Mutating a minibinder against a Brevundimonas BLUF domain protein

The starting design was a 79-residue minibinder with three helices, two of which lay against its target, a BLUF domain-containing protein from Brevundimonas. Every structure and binding effect described here was computed, not measured.

Target sequence: MIRIAYRSKATRPELAVAALADIIAVSDQLNRRDGLSGGLLVSRGRFFQVLEGEAVDVDRALSRIGKDPRHKDVDVVFRSAVTRRLFRDWAVVAAQVTPDVAPEIDAAIDACDHAPVMAVERLRLLIERQRC

Starting design: MKALIRKLRRLVDRAAADPGPGNLLDQLEVLRVAIQQQLEDQIADPESSEARKADYRQALRDLRRLMRYYDRVRRRHNQ

Modelled complex:
Amino acid sequence: MIRIAYRSKATRPELAVAALADIIAVSDQLNRRDGLSGGLLVSRGRFFQVLEGEAVDVDRALSRIGKDPRHKDVDVVFRSAVTRRLFRDWAVVAAQVTPDVAPEIDAAIDACDHAPVMAVERLRLLIERQRC
Amino acid sequence: MKALIRKLRRLVDRAAADPGPGNLLDQLEVLRVAIQQQLEDQIADPESSEARKADYRQALRDLRRLMRYYDRVRRRHNQ
Repeated sequence: MIRIAYRSKATRPELAVAALADIIAVSDQLNRRDGLSGGLLVSRGRFFQVLEGEAVDVDRALSRIGKDPRHKDVDVVFRSAVTRRLFRDWAVVAAQVTPDVAPEIDAAIDACDHAPVMAVERLRLLIERQRC
Repeated sequence: MKALIRKLRRLVDRAAADPGPGNLLDQLEVLRVAIQQQLEDQIADPESSEARKADYRQALRDLRRLMRYYDRVRRRHNQ
């Protein structure tokens, strides 16, 4: 299976929240049907998402993501073959980005050109912290 | 923003109907905070018209009413 991460820009701030609502609405179904896991966050009008699963299912999801008019400038910053899930206990779920963590998250998204794994790990830790 | 609150209500209703694992309930908190934060930002924006601010303030009241219902659903699942 593979893991990918992408970053993108919301075309309008309110569309980022609408996208979060849609991801939350389907996350349980996506986990059961397609075996996808991962996380999503929005910070300062930007999306960062990690998807894990079989290549065909991840690529199908990424094609739908690329066609979504609620964001633009989709940039796949990480793609690797993996043998185990990093987000294995969750469906594709949203993480809350509060003002106190936003600078750290924004810096990680910016650094994806050189260190995309840092942004992936930051998302994972944020979800873990918020799960309880 | 009215559409987002209606979508949030539908998700709360789905969570109320299924008293199983609390994952959907936890994810609804993420969405609620995002909606509230966006509404507050729009109200504070000096470029928003007063008519728009009034609509946003009404949406915020609607969100608060929905959150009282959501809190009852969460308490039921935590018992």

On the binder's first helix, L4 and L11 rested against the target's V17, A18 and A25, K7 formed a salt bridge with target D22, and R14 hydrogen-bonded to the backbone of target A25. The second helix, from Q27 to Q38, covered a mostly nonpolar surface that included target V17, L20, A21, I24 and A94. Throughout, residues belong to the binder unless labelled as the target's.

In round 1, K7→I with R14→K produced far weaker predicted binding. The variant had no reliable placement on the target. Isoleucine cannot keep the salt bridge to target D22, and lysine offers fewer hydrogen bonds than arginine, so either mutation could have loosened the first helix. The starting design was kept.

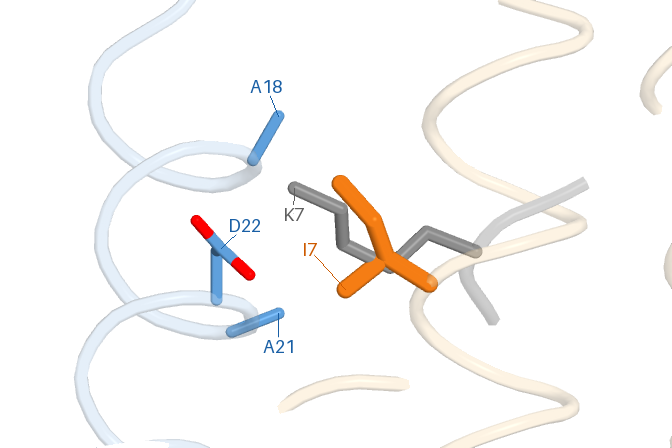
K7→I beside target A18, A21 and D22, with the old side chain gray, the new one orange and target residues blue. These views use one predicted model apiece and draw its polar contacts as dashes; a bond that most other predictions lack is treated as absent in the text.

Upon N23→P, L24→F and A34→L in round 2, the complex was predicted to form more readily. Positions 23 and 24, early in the second helix, had only grazed the target, but P23 now met target D89 and F24 lay against target D28. L34 kept alanine's contact with target V17 and also reached target Q96 and V97. The binder shifted, giving R14 a salt bridge to target D28 and costing Q27 its hydrogen bond to the backbone of target A94. Fuller packing probably helped, though no single mutation could be credited. All three were carried forward.

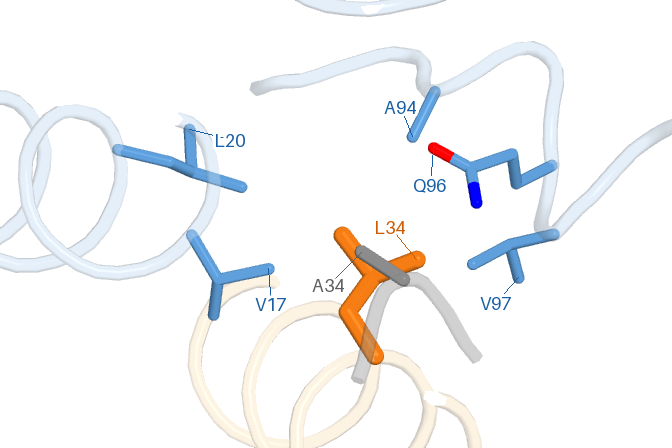
A34→L among target V17, L20, A94, Q96 and V97.

When F24→Y and L31→I were introduced in round 3, the modelled complex was far weaker than the best design so far. F24 had touched target D28, and L31 target A21, but the variant could not be placed with confidence. An added hydroxyl and a relocated branch are small changes, which suggested that at least one site needed a close fit.

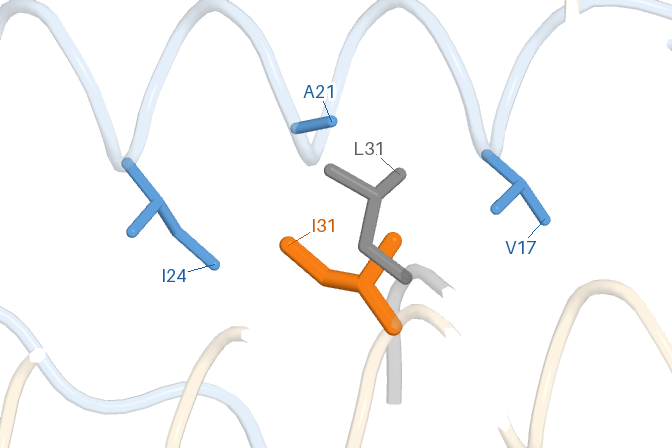
L31→I near target V17, A21 and I24.

The predicted binding call for Y70→G in round 4 was a large loss. Y70, on the third helix, had no lasting target contact, so contacts did not explain the failure to find a dependable pose. Replacing a large ring with flexible glycine may have destabilized the binder's own fold.

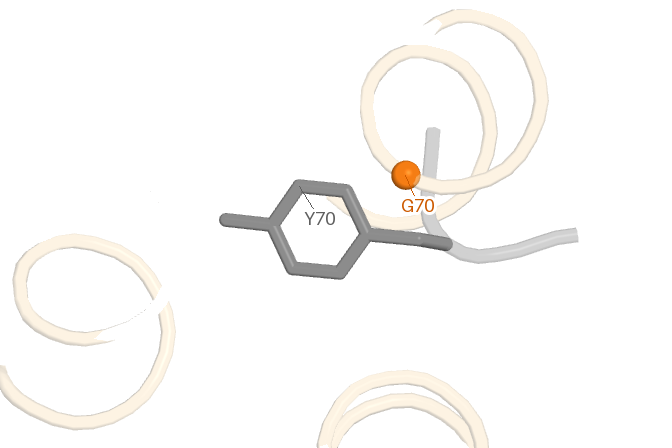
Y70→G, with no target residue close enough to draw.

Round 5 paired P21→H with L31→M and produced much weaker computed binding. P21 had brushed target N31 and R32, L31 had sat against target A21, and no clear arrangement replaced these contacts. A second setback involving L31 hinted that leucine's shape mattered, although losing the proline at the start of the helix could also have been responsible.

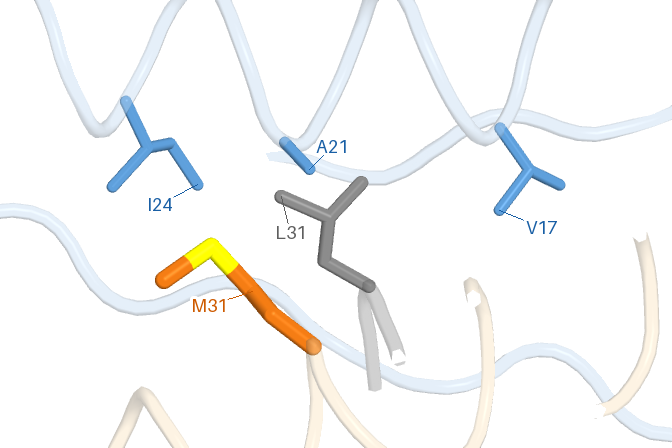
L31→M near target V17, A21 and I24.

With G20→D and Q27→A in round 6, the complex was expected to form more readily than the best design so far only if those mutations had been present; the mutation actually made in this round was A15→G alone, and with it the complex was predicted to form far less readily. A15 had only skimmed target R32, yet the variant had no settled position. Alanine favors a helix and glycine does not, so a less stable first helix was a plausible cause.

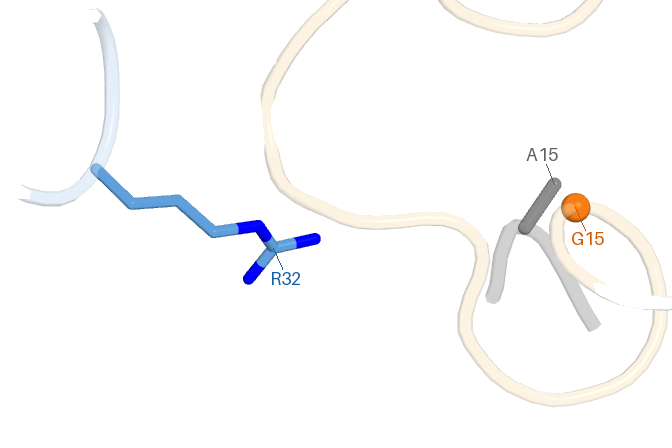
A15→G beside target R32.

When G20→D and Q27→A were introduced in round 7, the predicted complex was tighter. D20, in the loop, made no steady target contact. Q27 had touched target I24 and W90 through V92, with a hydrogen bond to the backbone of the last, whereas A27 touched only target I24. Meanwhile F24 gained contact with target I24, and Q37 hydrogen-bonded to the backbone of target Q96. The smaller side chain may have let the helix settle better, but its effect was not separated from that of D20. Both mutations were kept.

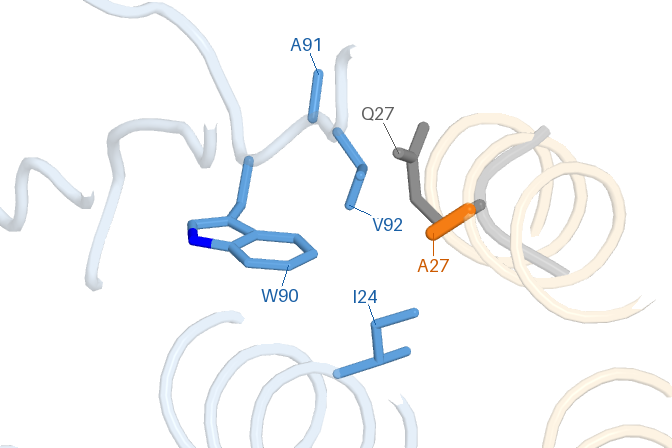
Q27→A among target I24, W90, A91 and V92.

For P23→N, L28→W and Q38→Y in round 8, the computed call was a large loss of binding. P23 had rested on target D89, L28 had barely reached target I24, and Q38 had hydrogen-bonded to the backbone of target E14. With no trustworthy pose for the variant, lost contacts could not be distinguished from crowding by the new rings.

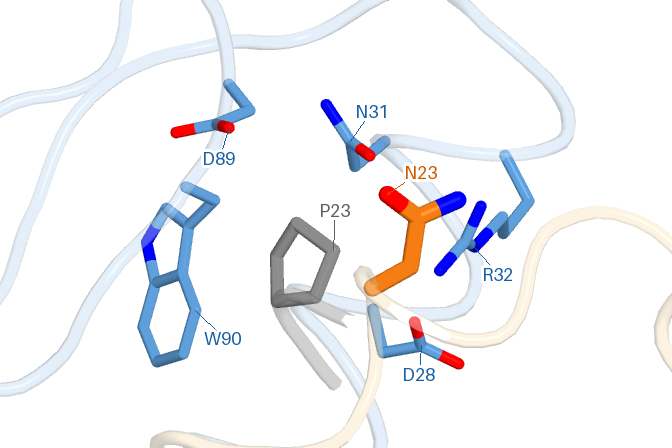
P23→N laid onto the earlier design's pose, near target D28, N31, R32, D89 and W90.

What D18→Y produced in round 9 was tighter predicted binding. In the loop after the first helix, D18 had formed a salt bridge with target R32 but also sat near the like charge of target D28. Tyrosine packed against both and hydrogen-bonded to target D28. Relief of that repulsion, together with the new contacts, apparently outweighed the lost salt bridge. Y18 joined the best design so far.

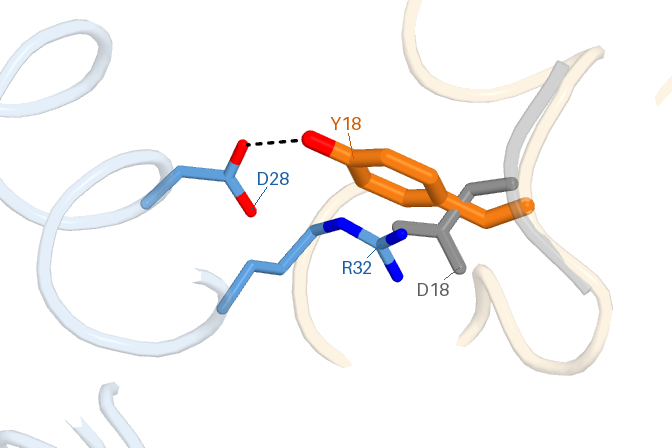
D18→Y beside target D28 and R32.

Upon K7→F, R14→T and Y18→D in round 10, the modelled complex formed far less readily. No reliable pose emerged. The mutations removed the positive partners of target D22 and D28 and put a negative charge back at position 18, a combination probably ill suited to this acidic stretch of the target's helix.

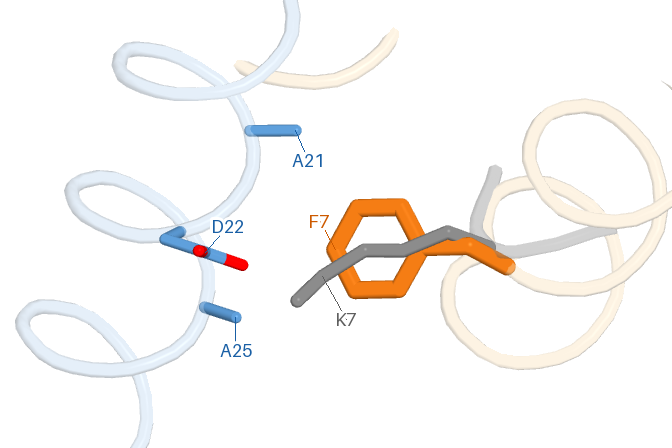
K7→F laid onto the earlier design's pose, near target A21, D22 and A25.

With L4→V, Y18→H and P23→G in round 11, the predicted complex was weaker. The shorter V4 kept target A18 but lost target V17. H18 retained target R32 without engaging target D28, and G23 only brushed target D89. Each smaller side chain gave up some contact, so the cost may have been shared.

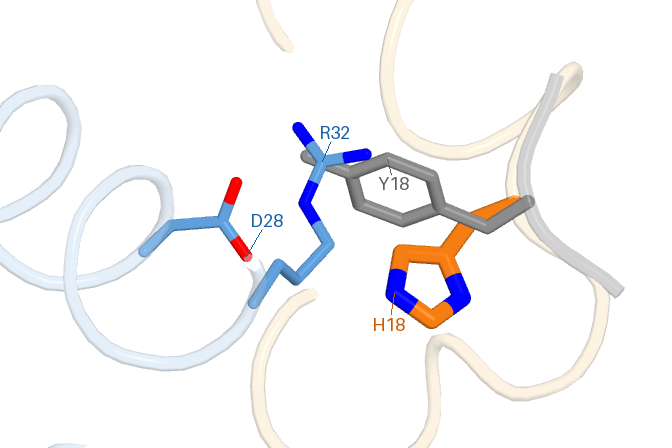
Y18→H beside target D28 and R32.

The call for K7→G, Y18→F and V33→R in round 12 was a large loss in predicted binding. G7 gave up the salt bridge to target D22, and F18, lacking tyrosine's hydroxyl, touched target R32 but no longer target D28. R33 added a hydrogen bond to the backbone of target V97, while R14 and Q37 lost theirs to the target's backbone. The new bond seemed too little to compensate.

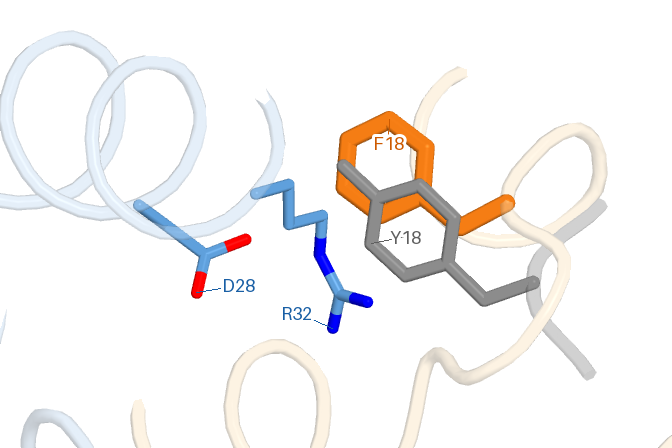
Y18→F beside target D28 and R32.

In round 13, L4→E with Y18→F produced weaker computed binding. E4 still lay against target V17 and A18, but placed a charge on a nonpolar patch. F18 again lost the hydrogen bond and packing with target D28. This supported a role for the hydroxyl without isolating it.

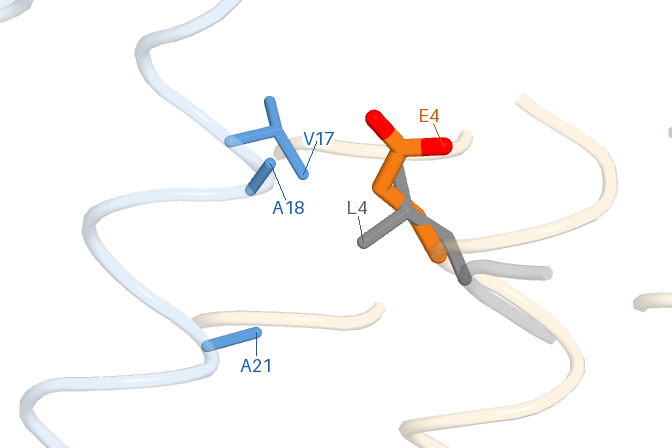
L4→E near target V17, A18 and A21.

Upon R76→A in round 14, the complex was predicted to form about as readily as before. Neither side chain at this third-helix position made steady contact with the target, which fitted the outcome. The mutation was not kept.

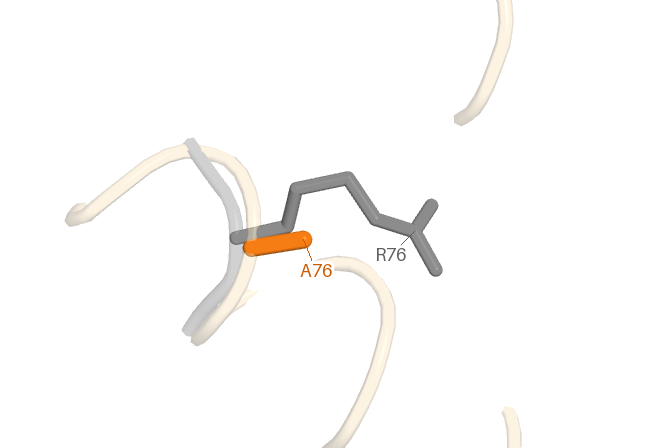
R76→A, with no target residue close enough to draw.

When R14→M, Y18→H and V30→L were introduced in round 15, the modelled complex was far weaker. L30 extended valine's contact with target V92 to target A94 and V97, although L34 lost target V97 and Q37 lost its hydrogen bond. M14 gave up both the salt bridge to target D28 and the bond to the backbone of target A25, and H18 also let go of target D28. Losing these polar contacts probably cost more than the extra packing returned.

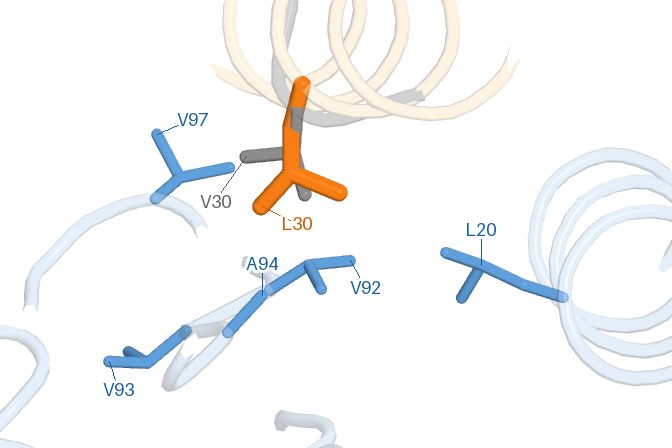
V30→L among target L20, V92, V93, A94 and V97.

The predicted binding call for F24→R in round 16 was a large loss. Phenylalanine had lain across target I24 and D28, and the arginine variant found no convincing position. Although an acidic neighbor might seem to invite a positive charge, this site appeared to favor a flat, nonpolar ring.

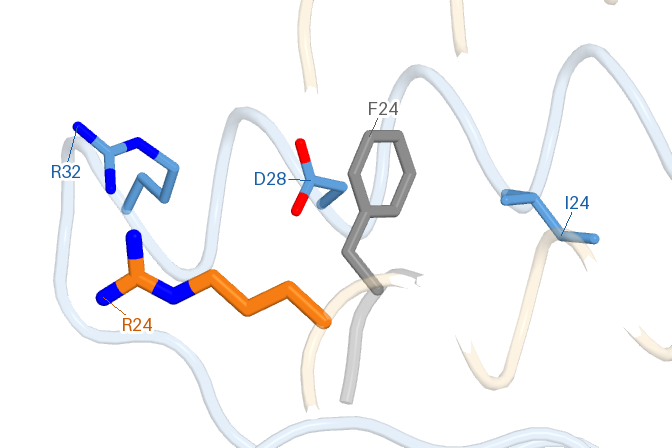
F24→R laid onto the earlier design's pose, near target I24, D28 and R32.

Round 17 combined L31→K with L34→Y and produced far weaker expected binding. The leucines had covered target A21, V17, Q96 and V97, and the variant could not be reliably placed. Burying a charge or forcing a larger ring into this mostly nonpolar area could each have been responsible.

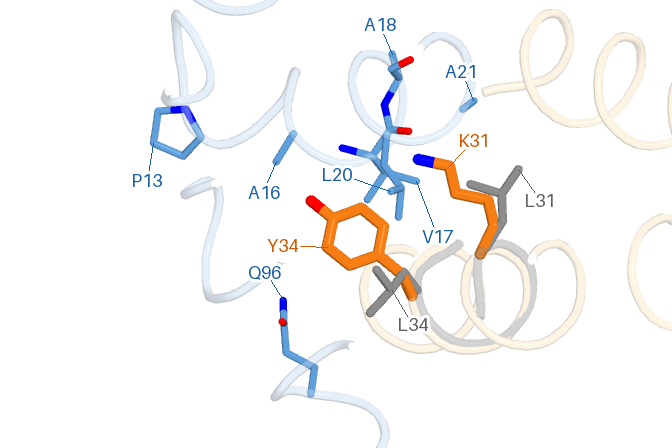
L31→K and L34→Y laid onto the earlier design's pose, with target residues including V17, L20, A21 and Q96.

After V30→I in round 18, the modelled complex formed about as readily. Isoleucine rested on target V92 just as valine had, and its extra carbon found no new partner. V30 stayed.

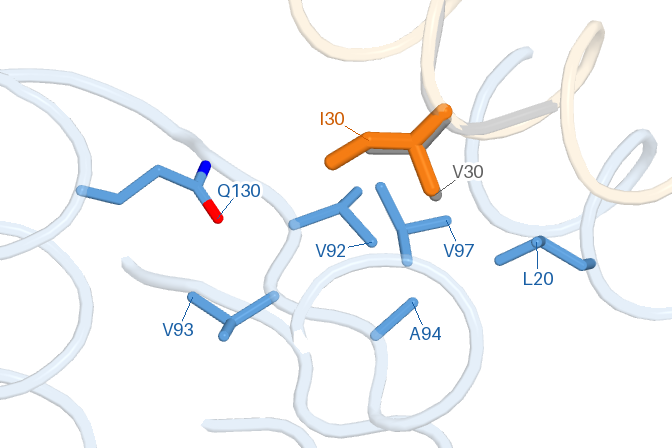
V30→I among target L20, V92, V93, A94, V97 and Q130.

When Y18→W and V33→L were introduced in round 19, the predicted complex was weaker. L33 preserved the contact with target V97, whereas W18 kept target R32 but lost target D28, as histidine and phenylalanine had. That made position 18 the likelier cause, though the mutations were not tested apart.

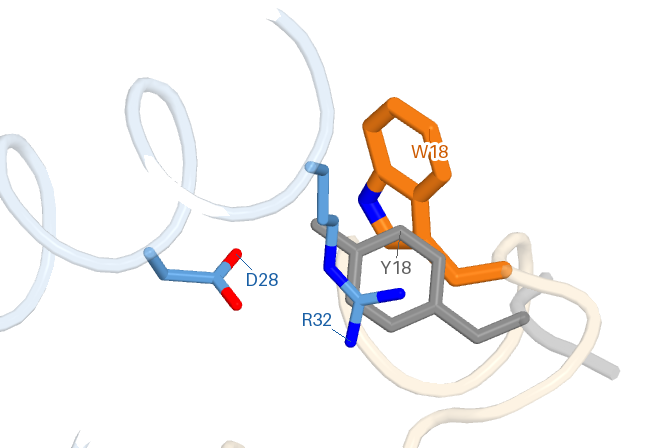
Y18→W beside target D28 and R32.

The best design overall came from round 9 and carried D18→Y, G20→D, N23→P, L24→F, Q27→A and A34→L. Its predicted binding was far better than that of the starting design, and its interface was modelled with confidence.

Final design: MKALIRKLRRLVDRAAAYPDPGPFLDALEVLRVLIQQQLEDQIADPESSEARKADYRQALRDLRRLMRYYDRVRRRHNQ

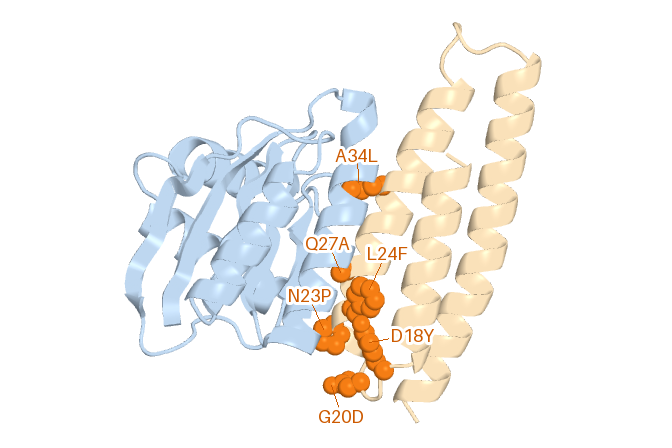
The whole final complex, with the target pale blue, the binder pale orange and side chains that differ from the start as orange spheres.

The predictions favored a binder that answered the charges on the target's helix, with K7 facing target D22 and R14 facing target D28. At position 18 they favored tyrosine, the only residue tried there that hydrogen-bonded to target D28 while packing on target R32. Alongside these, they favored well-fitted nonpolar side chains: L4, L11, L31 and L34 along target V17, A18, A21 and A25, F24 and a small A27 over target I24, and P23 against target D89. Valines at 30 and 33 sufficed for target V92 and V97, with Q37 bonding to the backbone of target Q96. Many of these preferences were inferred from mutations made together. The changes to avoid, on this evidence, were removing the partners of the target's acidic residues, putting charges at nonpolar positions, reshaping L31, and placing glycine in the helices, even away from the interface.